An arginine on a loop gave this site its character, setting a long, positively charged side chain beside a largely nonpolar patch. The target was a bacterial glutaredoxin domain-containing protein, possibly just one domain of it.

Target sequence: MGKIVIYGKDGWPYTQEAREALGPDAEYHDVIKDGLRLTEMLTWSGGTRKVPVIIRDGEASIGWEGGT

Starting minibinder, 93 residues: NSKKEVLKEIEKIAEEVFAKAVKAGKPKKLSPGEIAILAFVFEYFPDDDDGGDYSNKDYEKELKKLDKIAKNDPDGKKALKKLKKKVKKYLAQ

Modelled complex:
Amino acid sequence: MGKIVIYGKDGWPYTQEAREALGPDAEYHDVIKDGLRLTEMLTWSGGTRKVPVIIRDGEASIGWEGGT
Amino acid sequence: NSKKEVLKEIEKIAEEVFAKAVKAGKPKKLSPGEIAILAFVFEYFPDDDDGGDYSNKDYEKELKKLDKIAKNDPDGKKALKKLKKKVKKYLAQ
């Protein structure tokens, strides 16, 4: 199983749900608190400003179960 | 002239800053001012909604913080000049 990265913002329900579902081993970055991670997220997402953005197996998905 | 039209102009400024970051085909280090501008637009102008719970004074206060961050940052200053014009127009709607 490859490494999972979650870009999101603290307190956002869909970010919270993604973190709970994917577990504590997923690497999490709050893009409001860390602007460099925000630029990483935008590079993956192609410029969308919606969270969460989840990187799994080298592929980005936007949202959690359709929710952003 | 609507708030939604001005919001799209603000989003375009953020897109231009972001496009600079990917121009070389690799992760590109944006200046501190450019990073701060992206974070500002992300938080204060959410993608599919209004400006949230921020007052006009909150927006103005954040723009002053951006001025300080971009003080010695030519790329940040250039983007910030454009952003301030559009934010002022947005708040006047």
């Amino acid at each position: 199983m490859g490494k999972i990265v979650i870009y999101g913002k603290d307190g956002w329900p869909y970010t919270q749900e993604a973190r709970e579902a994917l577990g504590p081993d997923a690497e999490y970055h709050d893009v409001i608190k860390d602007g460099l991670r925000l630029t990483e997220m935008l590079t993956w997402s192609g410029g969308t400003r919606k969270v969460p953005v989840i990187i799994r197996d080298g592929e980005a998905s936007i949202g959690w179960e359709g929710g952003t | 002239n609507s708030k939604k039209e001005v919001l799209k102009e603000i989003e375009k400024i953020a897109e231009e800053v972001f496009a600079k970051a990917v121009k070389a085909g690799k992760p590109k280090k944006l200046s501190p001012g450019e990073i701060a501008i992206l974070a500002f637009v992300f938080e204060y102008f959410p993608d599919d909604d209004d400006g949230g719970d921020y007052s006009n004074k909150d927006y103005e206060k954040e723009l002053k913080k951006l001025d300080k961050i971009a003080k010695n940052d030519p790329d940040g200053k250039k983007a910030l000049k454009k952003l301030k014009k559009k934010v002022k127009k947005y708040l006047a709607q």

All structures and effects on binding described here were predicted rather than measured, and may be mistaken.

At the start, that arginine, target R49, formed salt bridges with binder E11 and D47 and a hydrogen bond with the backbone of binder F45. The binder's first helix placed F18 against the target, and its second contributed I35, V41 and F42. Each variant was made by mutating the working design, the best binder so far, and was compared with it.

The first variant, F to E at position 42, underperformed in silico. Binder F42 had rested against target V31, I32, L38, M41, R49 and V51, whereas the variant could not be placed reliably. A carboxylate probably suited this mostly greasy patch poorly, since burying a charge means stripping away its water.

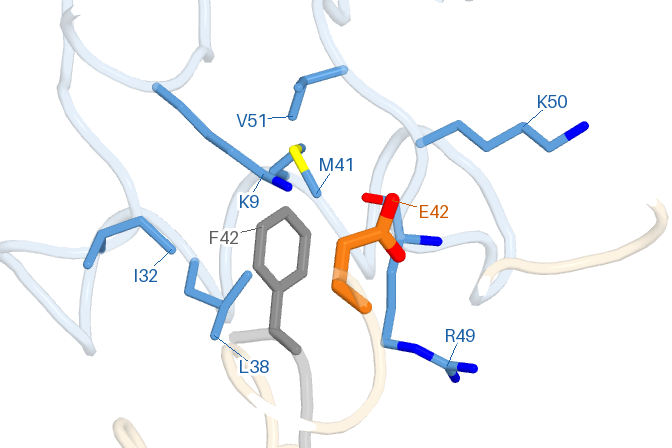
F to E at position 42 near target I32, L38, R49 and V51, with the old side chain gray, the new one orange and target residues blue. The close-ups each come from a single predicted structure, whose polar contacts are dashed; the text follows the consensus of the predictions, so the two can differ.

With F to Y at position 18, computed binding held about level, and the mutation was not kept. The phenylalanine had covered target L42, T43, G46 and G47. Tyrosine preserves the ring and adds a hydroxyl, but its placement was uncertain.

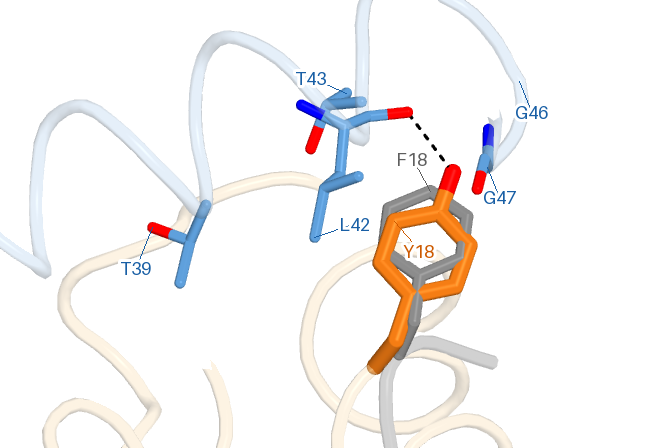
F to Y at position 18, beside target L42, T43, G46 and G47.

Changing P to L at position 46 sent computed binding down. This loop proline had only grazed target R49, and no dependable pose emerged with leucine. So faint a contact explained little, although a bulkier residue may have disturbed the loop.

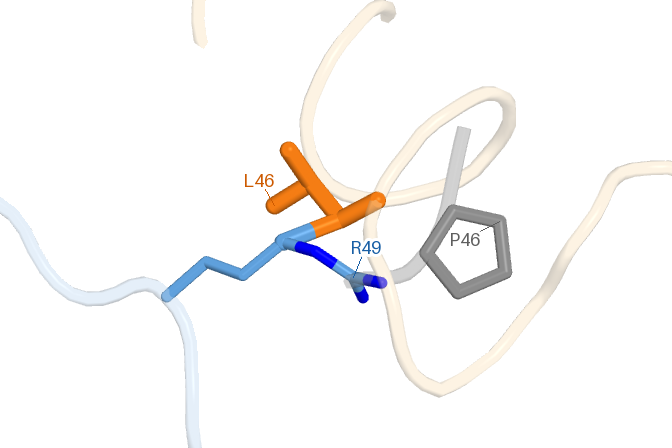
P to L at position 46, with target R49.

A variant combining I to T at position 35 with D to E at position 47 performed much like the working design in silico and was set aside. Binder I35 had lain against target G35, and D47 against target R49 and K50. Glutamate retained the negative charge, but the new arrangement was too uncertain to interpret.

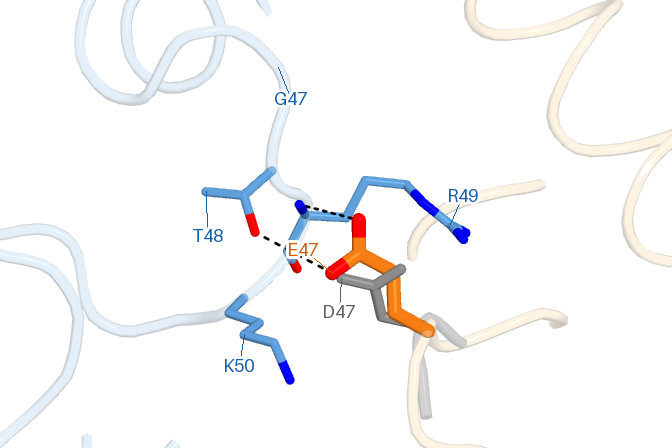
D to E at position 47, near target R49 and K50.

L to K at position 30, together with L to M at position 38, lowered computed binding. Binder L30 had brushed target T39, while binder L38 had lightly met target L38, T39 and L42. With no trustworthy pose, neither the added charge nor the more flexible methionine could be singled out.

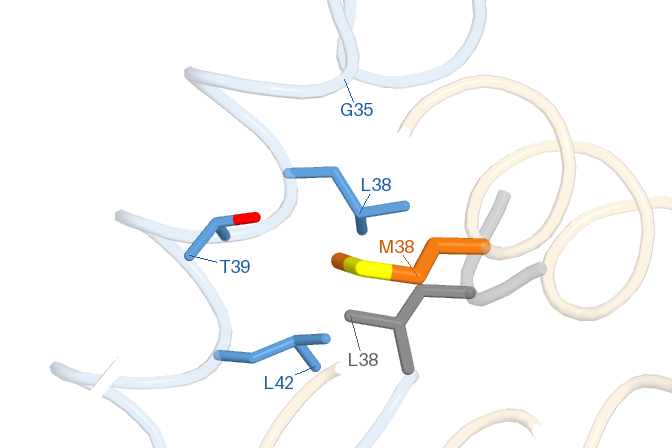
L to M at position 38, facing target G35, L38, T39 and L42.

The pairing of F to G at position 18 and L to T at position 38 underperformed in silico. Both original side chains had faced target L42, and the variant had no well-defined pose. Lost nonpolar surface was a plausible cause, as was the poorer helix-forming tendency of glycine and threonine.

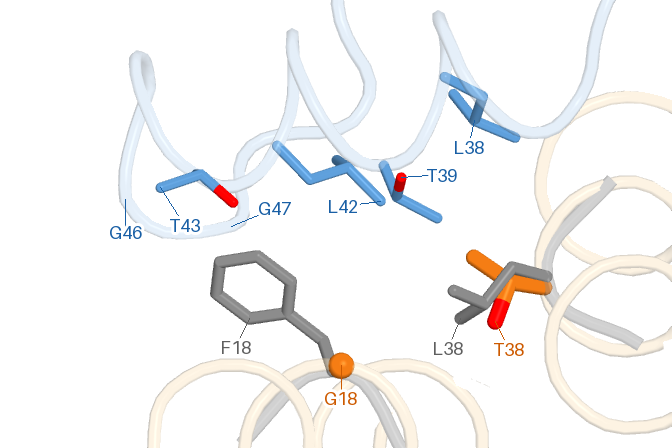
F to G at position 18 and L to T at position 38, laid onto the earlier pose near target T39, L42 and T43.

For L to Y at position 38 alone, computed binding went down. Leucine had only skimmed the target helix bearing L38, T39 and L42. A large ring may have fitted badly there, though no reliable structure was available to confirm crowding.

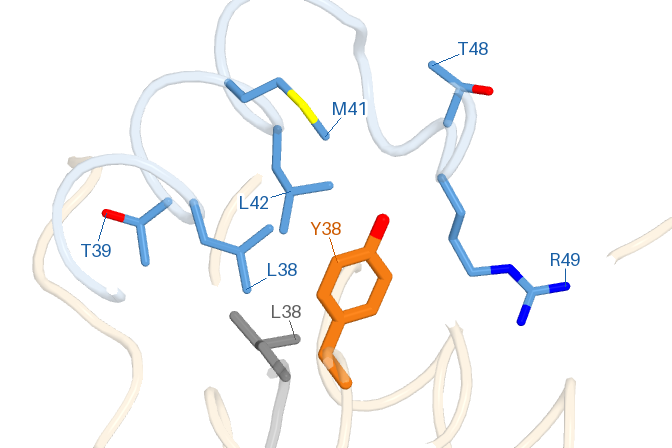
L to Y at position 38, among target L38, M41, L42 and R49.

Next, E to M at position 11 and A to E at position 39 together underperformed in silico. Methionine could not keep the salt bridge from binder E11 to target R49, and glutamate put a charge where alanine had grazed target L38. Either could have hurt, and the pose was unresolved.

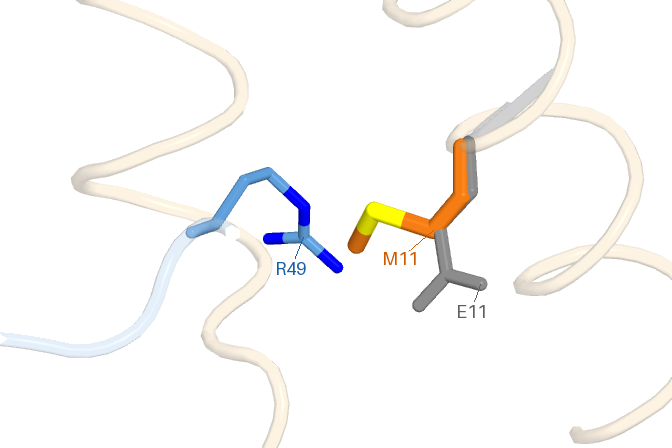
E to M at position 11, with the variant laid onto the earlier pose beside target R49.

When P to I at position 46 accompanied K to E at position 77, computed binding fell. Binder P46 had scarcely reached target R49, and K77, in the fourth helix, had no lasting target contact. The variant could not be placed with confidence, but the result echoed the earlier leucine at position 46.

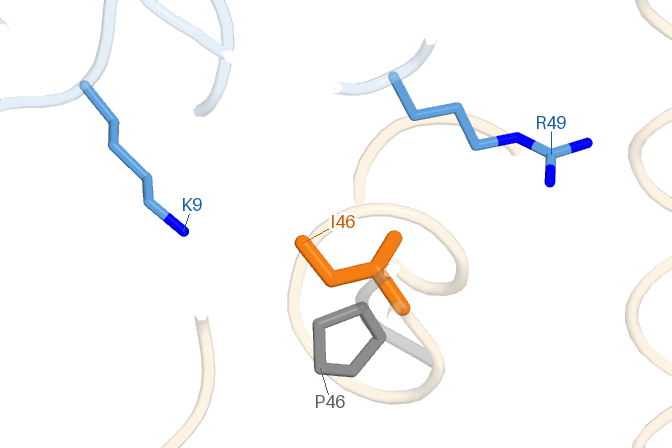
P to I at position 46, near target K9 and R49.

Mutating F to S at position 18 left computed binding essentially unchanged, so the working design stayed. Serine kept only a glancing touch on target L42, while binder D47 traded packing against target K50 for a salt bridge. Despite its broad contact, the ring seemed dispensable in this background.

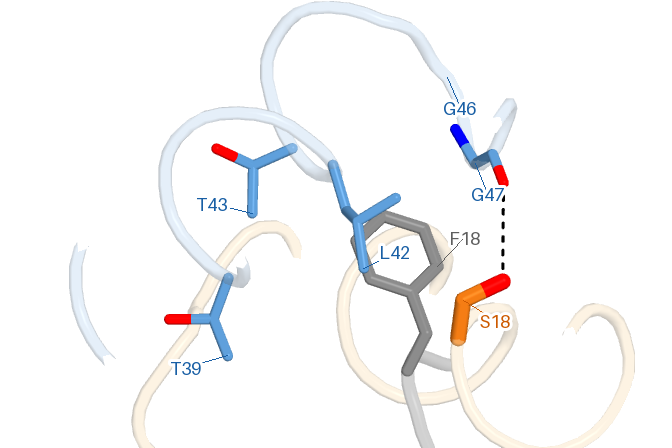
F to S at position 18, beside target L42, T43, G46 and G47.

The variant carrying F to A at position 42 and P to F at position 46 underperformed in silico. It removed the ring that had reached target I32, L38 and V51, added bulk to the loop, and gave no credible pose. Both positions had already proved sensitive, so the blame could not be divided.

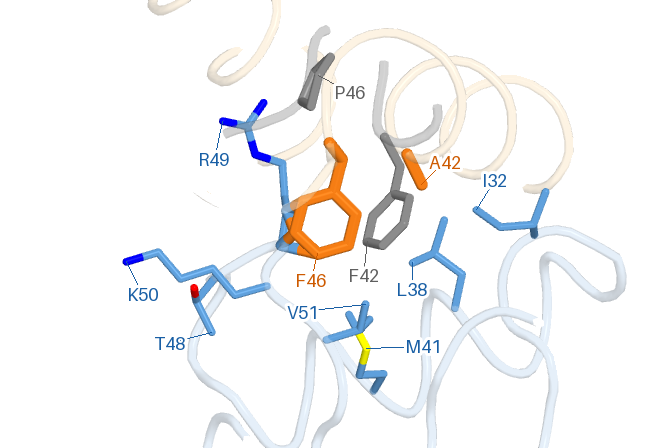
F to A at position 42 and P to F at position 46, near target I32, L38, R49 and V51.

With E to D at position 15 and A to T at position 39, computed binding went up sharply. Binder E15 had lacked a steady partner, but the shorter D15 formed a salt bridge with target R49. Binder T39 settled against target I32, where alanine had merely brushed target L38. Binder D47 also gained a salt bridge to target K50, while the E11 salt bridge and F45 hydrogen bond to target R49 disappeared, as did the contact of F42 with target M41. A better-placed charge, added packing or both may have been responsible. Both mutations entered the working design.

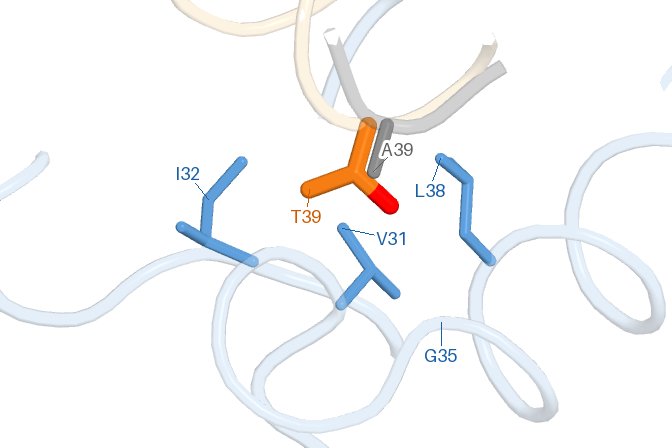
A to T at position 39, among target V31, I32, G35 and L38.

Reverting D to E at position 15 while changing F to G at position 18 drove computed binding far down. Position 15 lost its salt bridge to target R49, which paired with binder E11 again, and G18 hardly reached target L42. Since serine had been tolerated at position 18, suspicion fell on losing D15, but glycine could also have weakened the helix.

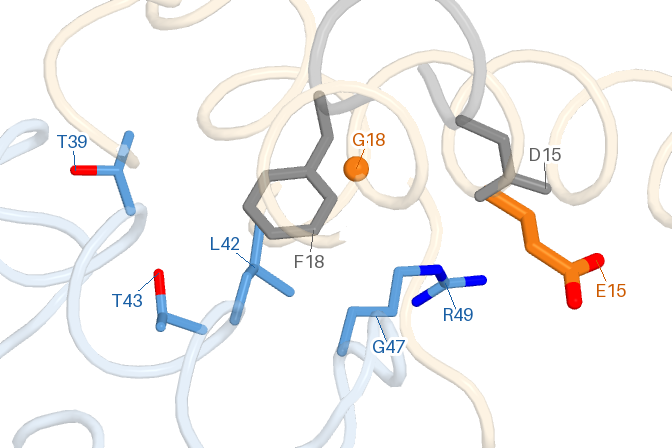
D to E at position 15 and F to G at position 18, near target L42, T43 and R49.

F to L at position 42, combined with P to G at position 46, outperformed the working design in silico, and both were carried forward. Leucine kept the contact with target R49 but gave up target V31, I32, L38 and V51. Neither residue at position 46 held a steady contact. Elsewhere, binder E11 gained a backbone hydrogen bond to target R49, binder A14 packed against that arginine, and binder I35 reached target T39. A smaller side chain or a freer loop may have let the binder settle differently.

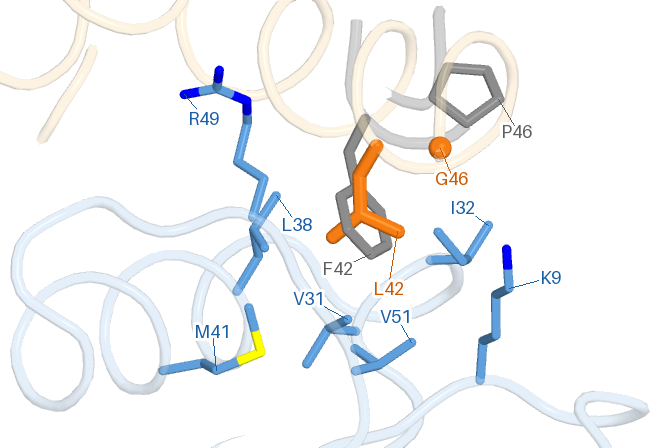
F to L at position 42 and P to G at position 46, near target I32, L38, R49 and V51.

A variant with E to A at position 11 and A to L at position 14 underperformed badly in silico. Both original residues had contacted target R49, and the variant had no reliable pose. Leucine may have crowded the arginine, although the loss of a nearby negative charge could also have mattered.

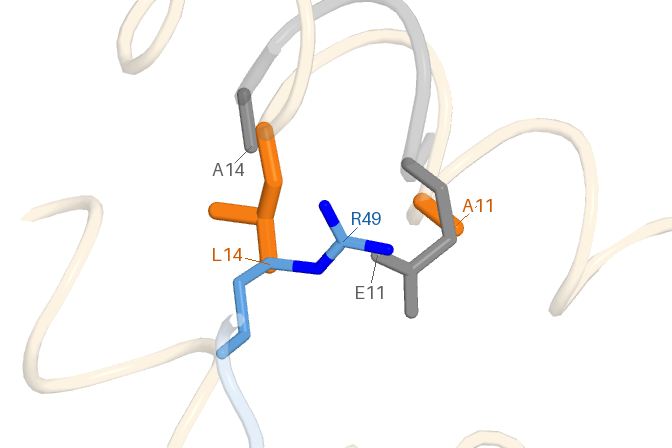
E to A at position 11 and A to L at position 14, around target R49.

After F to H at position 18 and E to D at position 43, computed binding went down. Histidine still met target L42 but no longer target G47. Aspartate preserved the salt bridge that binder E43 had made with target K9 and also touched target I32. Binder L38 and V41 lost their packing on target L42 and R49, respectively, suggesting a shifted fit that neither mutation could be blamed for alone.

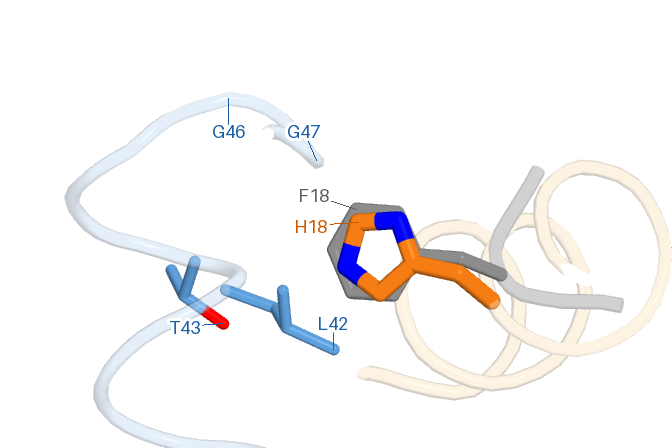
F to H at position 18, beside target L42, T43, G46 and G47.

On its own, E to T at position 43 underperformed in silico. Threonine gave up the salt bridge to target K9 and only grazed target I32. Binder L42 gained contact with target I32, but binder L38 came away from target L42. The short side chain apparently offered too little in exchange.

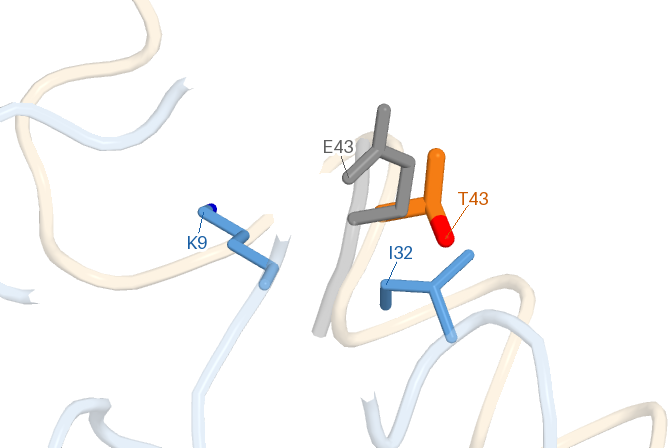
E to T at position 43, with target K9 and I32.

Changing A to W at position 14 brought computed binding steeply down. Alanine had packed only against target R49, whereas tryptophan also reached target L42 and T48 and hydrogen-bonded to the backbone of target G47. However, the D15 salt bridge and E11 backbone hydrogen bond to target R49 both vanished. The new contacts probably cost more around the arginine than they returned.

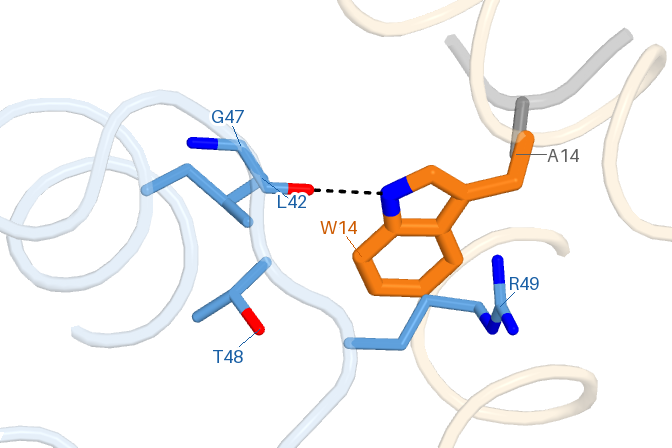
A to W at position 14, among target L42, G47, T48 and R49.

With D to F at position 47, computed binding went up, and the mutation was kept. By then, this loop aspartate had only a faint contact with target K50, whereas phenylalanine lay against target K9, W12 and V51. Binder L42 and E43 both gained packing on target I32, although E43 lost its salt bridge to target K9 and binder V41 left target R49. Covering nonpolar surface, which can include a lysine's hydrocarbon stem, plausibly outweighed those losses.

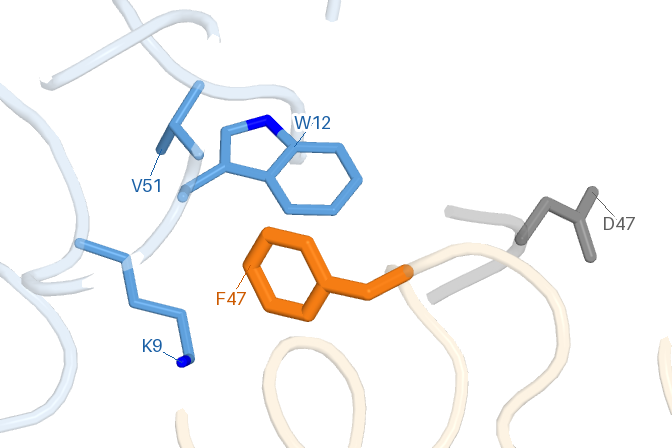
D to F at position 47 near target K9, W12 and V51, with the old binder laid onto the new pose.

That variant was the best overall and far outperformed the starting design in silico, with a confidently predicted interface. It carried the new residues D15, T39, L42, G46 and F47.

Final sequence: NSKKEVLKEIEKIADEVFAKAVKAGKPKKLSPGEIAILTFVLEYFGFDDDGGDYSNKDYEKELKKLDKIAKNDPDGKKALKKLKKKVKKYLAQ

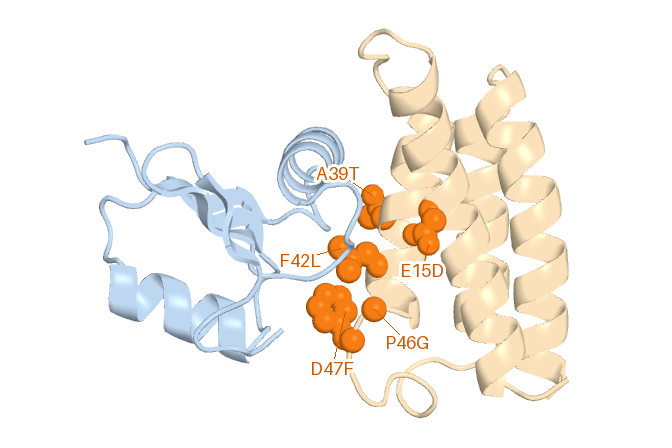
The whole final complex, with the target pale blue, the binder pale orange and side chains that differ from the start as orange spheres.

The predictions favored a binder that surrounded target R49 without crowding it: a short acid at position 15, a small alanine at 14, a backbone hydrogen bond from 11 and a nonpolar side chain at 42. They also favored an aromatic ring at binder position 47 against target K9, W12 and V51, the only gain traced to a single mutation. Binder T39, L42 and E43 covered target I32, while binder F18, L30, I35 and L38 lined the target helix from G35 to L42. Threonine at 39 and glycine at 46 belonged to favored pairs, so their separate worth remained unknown, and position 18 tolerated tyrosine or serine in the starting background.

The predictions argued against bulk at binder position 14, an acid at 42, tyrosine at 38, threonine at 43 and large nonpolar residues at 46. Extra contact with the target was a poor bargain when it displaced the polar partners of the arginine.